Client: The target is a lipocalin-like domain-containing protein from Belliella: MEIFYFRENMFLFKLQTSMKNSLLKFSFAIFAILSLTFFTSCGNDDDPEMVSIEGTWDYDEFDLEISINNMSDVDFFIQEFGATPAQATAASQSLKDGFFESDDFEGTRFIFASNGSYEIRVDDQLDESGTYSVNADNTILTLSSDSESIDFEIAELSRNRLTISVEERFEFDLTDDDIDELLELKIIISFIR

The starting minibinder is: MKRNKIRRRFRRRFKKFVIQLLILIIKILLENSDDDDSSIYRIKYKKRFLKSLLKSGKLRFLD

Consultant: Every structure and binding effect discussed here is computed, and none is measured.

Client: What does the first candidate, F49S+L53Y, do?

Consultant: Binder Phe49 and Leu53 sit in helix 2, neither in steady contact with the target. Predicted binding is improved, and both substitutions carry forward. Tyr53 rests against target Phe172, while Ser49 only grazes the surface. The added aromatic contact may help, though the two effects cannot be separated.

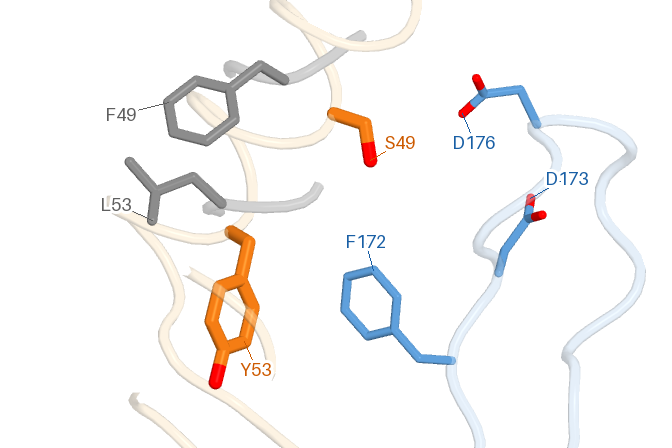
F49S+L53Y near target Phe172, Asp173 and Asp176, with old side chains gray, new ones orange and target residues blue. Each close-up shows one of several predicted models, with close polar atoms joined by dashes; the discussion ignores those that don't recur across predictions.

Client: What about F14D+R60K?

Consultant: Phe14 in helix 1 contacts target Phe99, Glu168, Phe170, Leu185 and Ile187, while loop residue Arg60 skims target Arg169 to Glu171. Predicted binding is greatly reduced, and no reliable bound arrangement emerges. The likely cause is a negative charge placed in a greasy patch beside a glutamate.

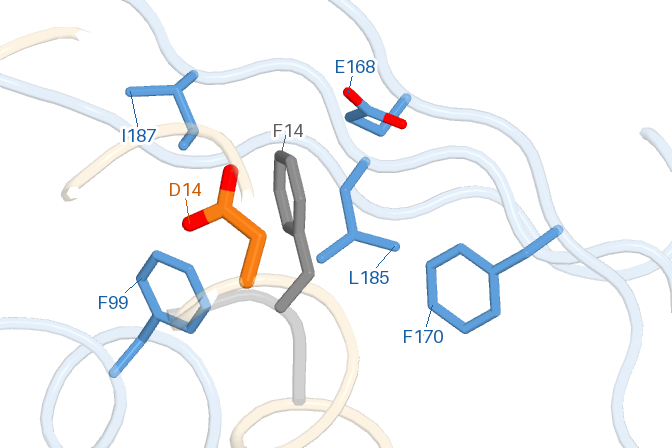
F14D with target Phe99, Glu168, Phe170, Leu185 and Ile187.

Client: How does Q20L+L62I fare?

Consultant: Gln20 in helix 1 touches target Leu95 and hydrogen-bonds to the Ser94 backbone. Loop residue Leu62 pairs backbones with target Arg169 and touches Glu171. Predicted binding is unchanged, so neither substitution is kept. Leu20 lies against target Leu95 and Gly98, and Ile62 retains the backbone bond, which probably needs no particular side chain.

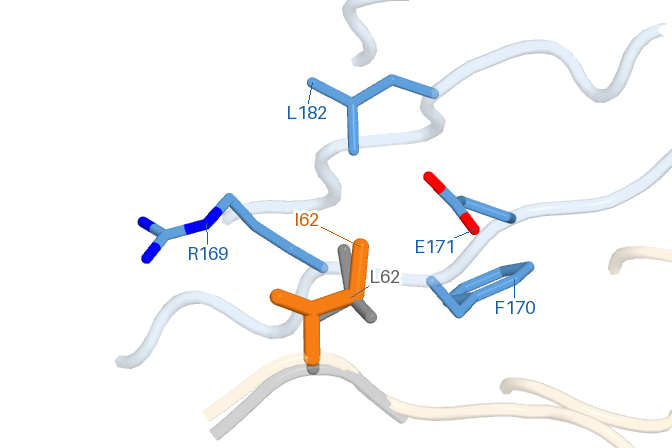
L62I beside target Arg169, Phe170 and Glu171.

Client: And I25L+K46T?

Consultant: Ile25 in helix 1 meets target Phe77 and Phe81. Lys46 in helix 2 bonds to the target's Leu174 backbone and forms a salt bridge with Asp176. Expected affinity stays about level, and the pair is set aside. Leu25 keeps both rings and adds target Leu174, perhaps offsetting how little Thr46 reaches.

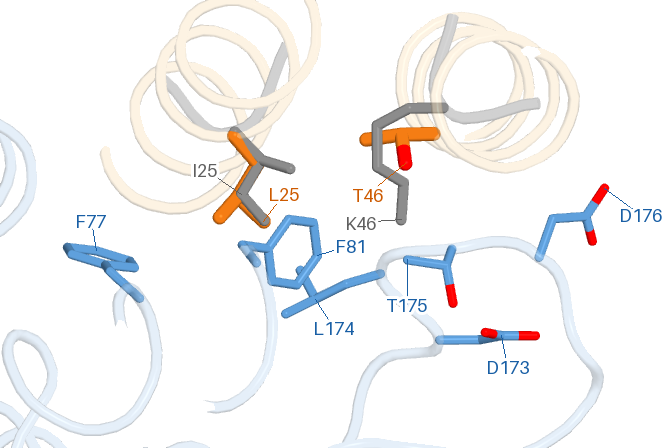
I25L+K46T among target Phe77, Phe81, Leu174 and Asp176.

Client: What happens with V18H+F61Q?

Consultant: Val18 in helix 1 sits against target Phe170 and Phe172, and the binder's loop residue Phe61 also covers Phe170. This candidate is expected to reduce affinity sharply. The binder shifts, His18 keeps only Phe172, Gln61 has no lasting contact, and the backbone bond to target Arg169 disappears. Phe170 seems to need nonpolar partners.

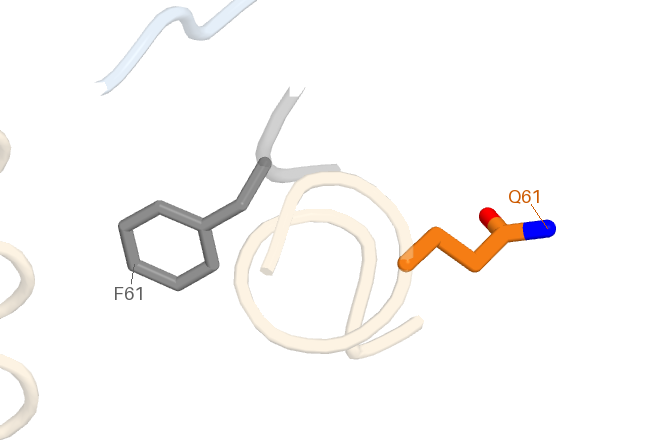
F61Q, with no target residue near enough to draw.

Client: What comes of F14R+L21W?

Consultant: Phe14 occupies the patch around target Phe99 and Leu185, and Leu21, further along helix 1, contacts target Phe77, Leu95 and Leu174. Predicted binding is greatly reduced. Arg14 forms a salt bridge with target Glu168 but loses Phe99, Leu185 and Ile187, while Trp21 adds target Phe76. Lost hydrophobic packing, tryptophan's bulk or both could be responsible.

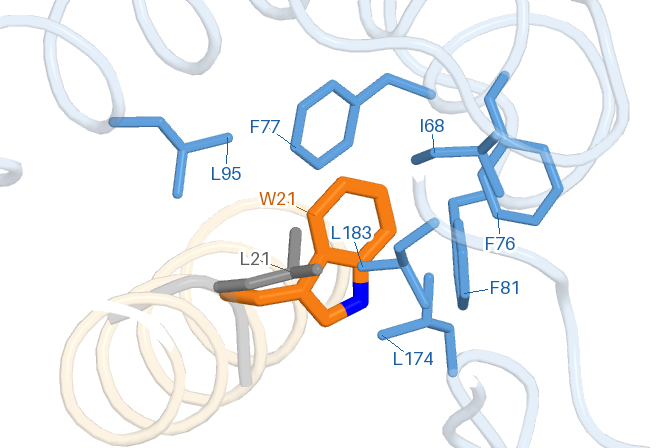
L21W among target Phe76, Phe77, Leu95 and Leu174.

Client: And I28L+R42E?

Consultant: Ile28 in helix 1 touches target Phe77 and Ala83. Arg42 in helix 2 bonds to the target's Glu80 backbone and leans on Phe81. Expected affinity falls steeply. Leu28 keeps its neighbours, but Glu42 disengages, and binder Lys46 loses its salt bridge. Charge reversal near an acidic surface is the likelier cause.

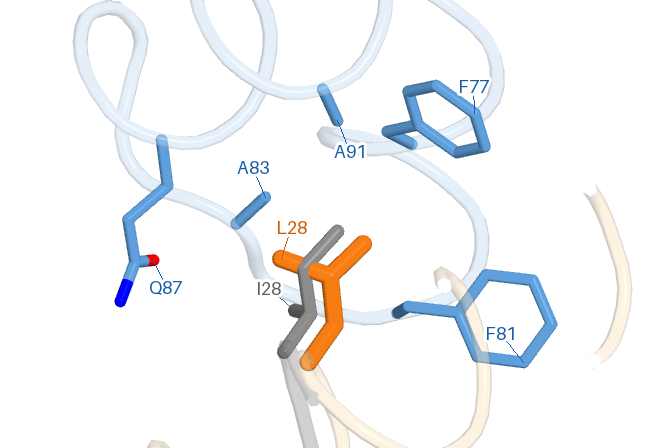
I28L near target Phe77, Ala83 and Gln87.

Client: What does L21I+I28V do?

Consultant: Both positions border target Phe77, with Leu21 also against target Leu95 and Leu174, and Ile28 against target Ala83. Predicted binding is unchanged, and the best design so far stands. Ile21 and Val28 preserve these contacts, suggesting some freedom among aliphatic shapes.

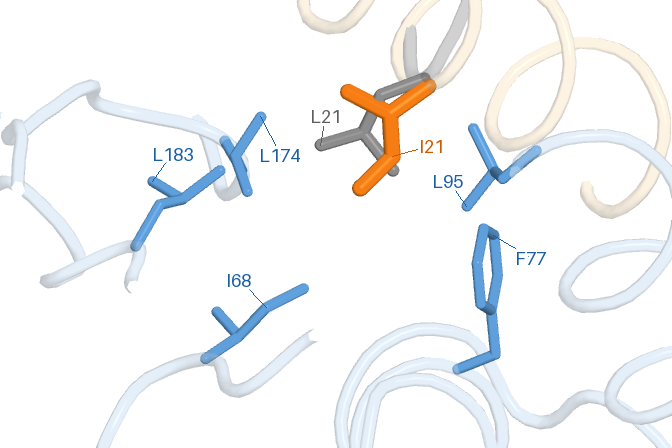
L21I with target Phe77, Leu95 and Leu174.

Client: How about R7Q+Y45R?

Consultant: Arg7 in helix 1 just brushes target Glu148 to Ile150, and Tyr45 in helix 2 hardly reaches target Asp176. The pair is expected to enhance affinity and joins the best design so far. Gln7 settles against target Ile150, and Arg45 hydrogen-bonds to the Asp176 backbone. Either firmer contact could explain the gain.

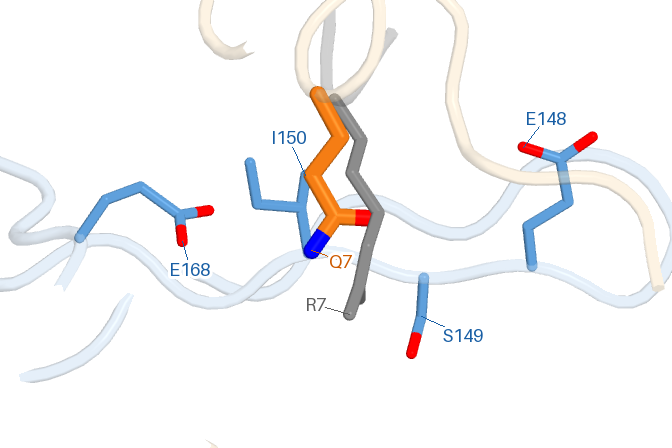
R7Q beside target Glu148, Ser149, Ile150 and Glu168.

Client: And R11Y+L62G?

Consultant: Arg11 in helix 1 forms a salt bridge with target Glu168, and Leu62 lies along target Arg169 and Glu171. Predicted binding holds steady, and neither substitution is adopted. Tyr11 finds no stable partner, while Gly62 keeps just the backbone bond. Both old side chains look dispensable, although new contacts from binder Asn4 and Lys5 may compensate.

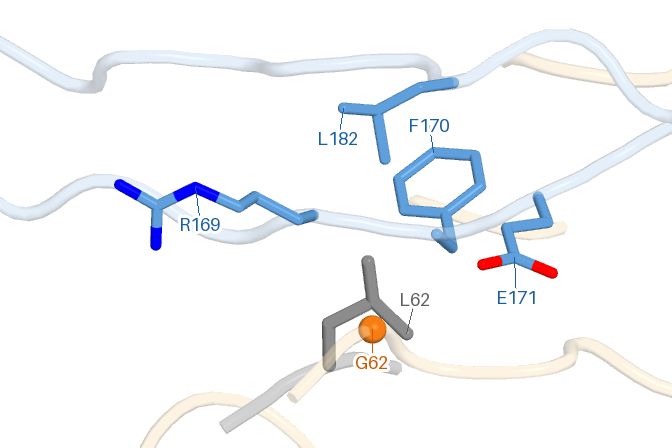
L62G alongside target Arg169, Phe170 and Glu171.

Client: What follows from I6L+Y53L?

Consultant: Ile6, early in helix 1, contacts target Ile120 and Phe152, and Tyr53 rests on target Phe172. Predicted binding is reduced. Leu6 touches target Phe105 and Phe152 and bonds through its backbone to Glu128. Leu53 still reaches Phe172, so the contacts do not readily explain the loss.

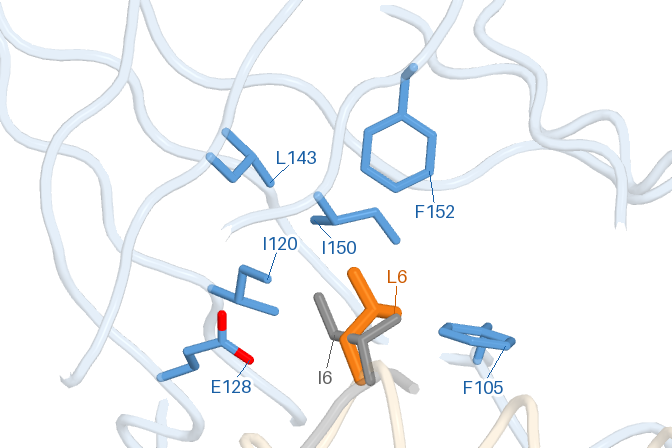
I6L among target Phe105, Ile120, Glu128 and Phe152.

Client: And I6L+F14I?

Consultant: Ile6 again starts against target Ile120 and Phe152, and Phe14 against target Phe99, Glu168, Phe170, Leu185 and Ile187. Predicted binding is improved, and both substitutions are kept. Leu6 contacts target Phe152 and Glu128, while Ile14 retains all its partners except Ile187. Position 14 apparently needs hydrophobicity more than a ring. Since the previous candidate also contains I6L, its loss may reflect the removal of Tyr53.

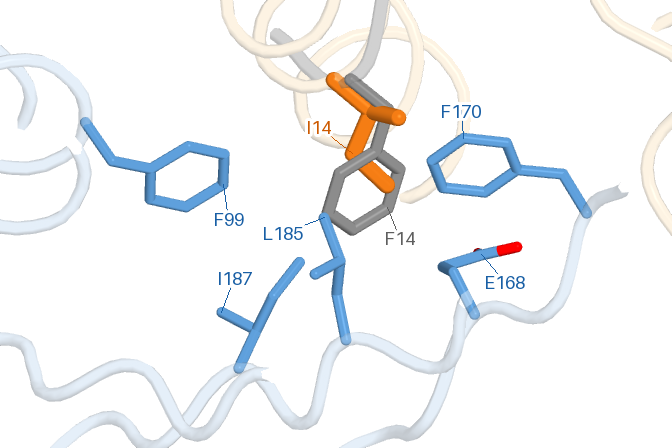
F14I with target Phe99, Glu168, Phe170, Leu185 and Ile187.

Client: What does R13M+G57K give?

Consultant: Arg13 in helix 1 touches target Phe99, bonds to its backbone and pairs with Asp104. Loop residue Gly57 has no regular target contact. This candidate is expected to reduce affinity greatly. Met13 trades the polar bonds for packing that includes target Phe62 and Phe105, and Lys57 forms salt bridges with target Asp173, Asp176 and Asp178. Losing arginine's bonds or glycine's flexibility might outweigh those additions.

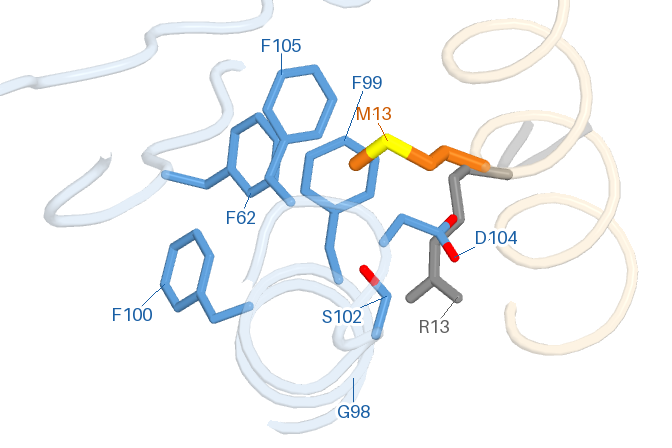
R13M near target Phe62, Phe99, Asp104 and Phe105.

Client: And Q20K+G57K?

Consultant: Gln20 rests on target Leu95, while Gly57 has no steady partner. Predicted binding is again greatly reduced. Lys20 bonds to the target's Gly98 backbone and Lys57 makes the same salt bridges, but binder Arg42 and Arg45 lose their hydrogen bonds. Suspicion falls on the shared G57K, perhaps because the loop needs a backbone shape that favors glycine.

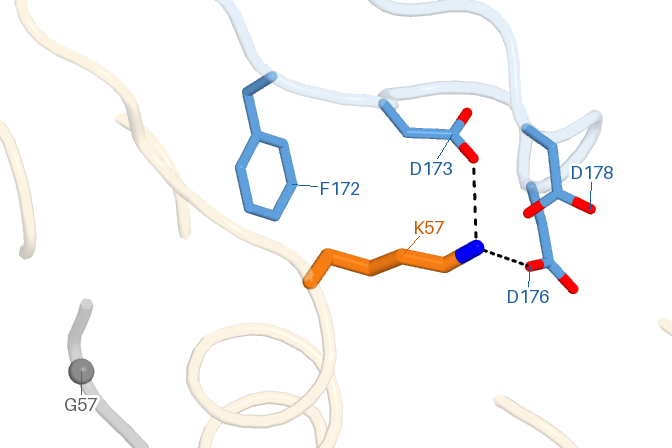
G57K beside target Phe172, Asp173, Asp176 and Asp178.

Client: How does K5R+R60K compare?

Consultant: Lys5 in helix 1 and loop residue Arg60 each make a hydrogen bond and a salt bridge, with target Asp127 and Glu171 respectively. Expected affinity is unchanged, so the pair is left out. Arg5 and Lys60 reproduce those bonds, suggesting that either basic residue serves.

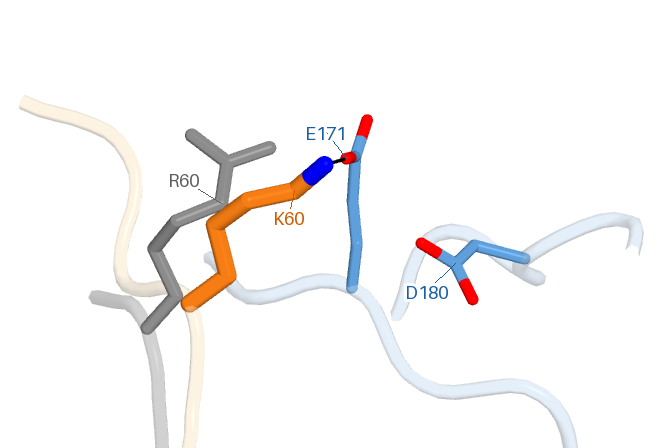
R60K with target Glu171 and Asp180.

Client: What about L59I+R60K?

Consultant: Loop residue Leu59 spans target Phe170 and Phe172, next to Arg60's bonds with target Glu171. Predicted binding stays about the same, and neither substitution is retained. Ile59 loses Phe172, and Lys60 keeps only the backbone bond, so that salt bridge may matter little.

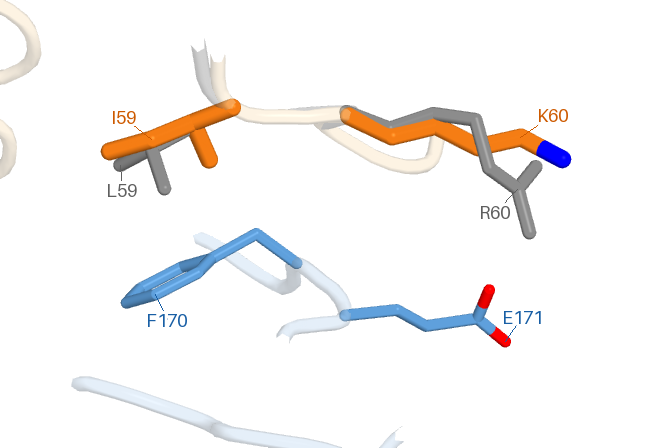
L59I+R60K beside target Phe170 and Glu171.

Client: And R13M+Q20K?

Consultant: Arg13 holds target Phe99 and Asp104, and Gln20 touches target Leu95. Predicted binding is unchanged, leaving the best design so far in place. Met13 lies against target Phe99 and Asp103, and Lys20 bonds to the target's Gly98 backbone. Since these substitutions are tolerated together, G57K probably explains both earlier losses, despite its salt bridges.

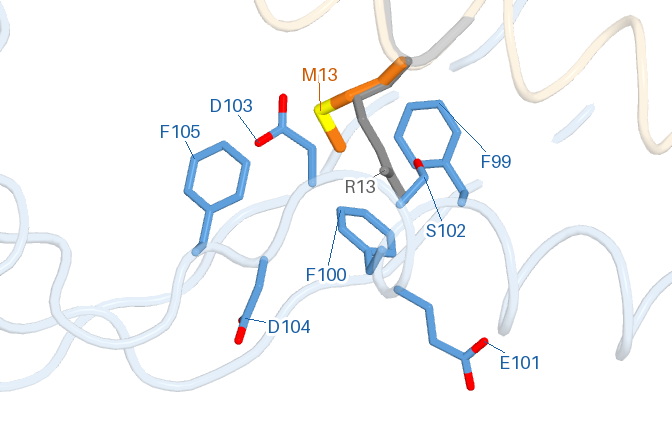
R13M near target Phe99, Asp103 and Asp104.

Client: What happens with L21D+L22Y?

Consultant: In helix 1, Leu21 nestles among target Phe77, Leu95 and Leu174, and Leu22 touches target Phe172. Expected affinity drops sharply, with no dependable model of the complex. Burying aspartate among hydrophobic residues is probably costly, though Tyr22 may contribute.

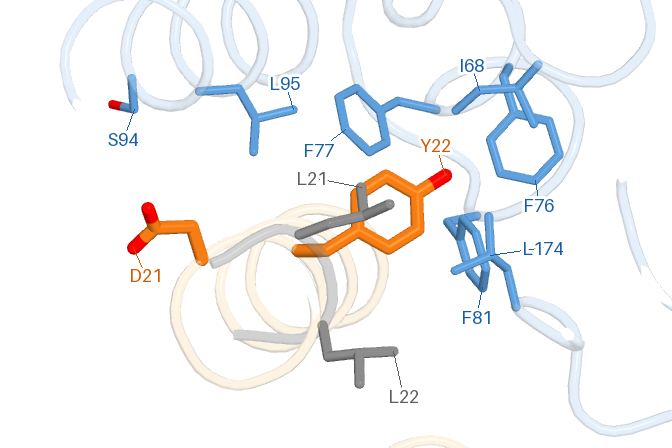
L21D+L22Y with target Phe77, Phe81, Leu95 and Leu174.

Client: Which design is best overall?

Consultant: It carries I6L+R7Q+F14I+Y45R+F49S+L53Y, and its predicted binding is greatly improved over the start, with a confidently modelled interface: MKRNKLQRRFRRRIKKFVIQLLILIIKILLENSDDDDSSIYRIKRKKRSLKSYLKSGKLRFLD

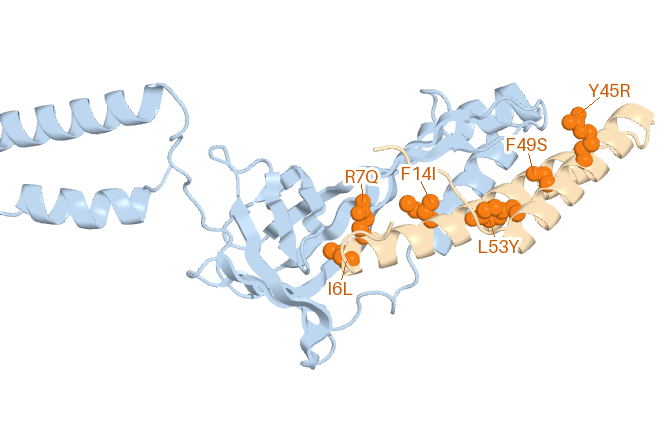
The final complex, with the target pale blue, the binder pale orange and substituted side chains as orange spheres.

Client: What does this target want from a binder?

Consultant: The predictions favor a long hydrophobic face on helix 1. Binder Phe10, Ile14, Phe17 and Val18 cover the target's strands and Phe99, while binder Leu21, Leu24, Ile25 and Ile28 meet its helices around Phe77 and Leu95. Similar aliphatic residues are tolerated at 21, 25 and 28. Binder Tyr53, Leu59 and Phe61 cover target Phe170 and Phe172, with tyrosine apparently preferable to leucine at 53.

Around that core, they favor basic residues at binder positions 42 and 45, near target Glu80 and Asp176, and backbone pairing from binder positions 60 and 62, where side chains can vary. They argue against charge at 14 or 21, polar replacements at 18 and 61 together, glutamate at 42 and lysine in place of Gly57. Each of these readings is an inference from paired substitutions.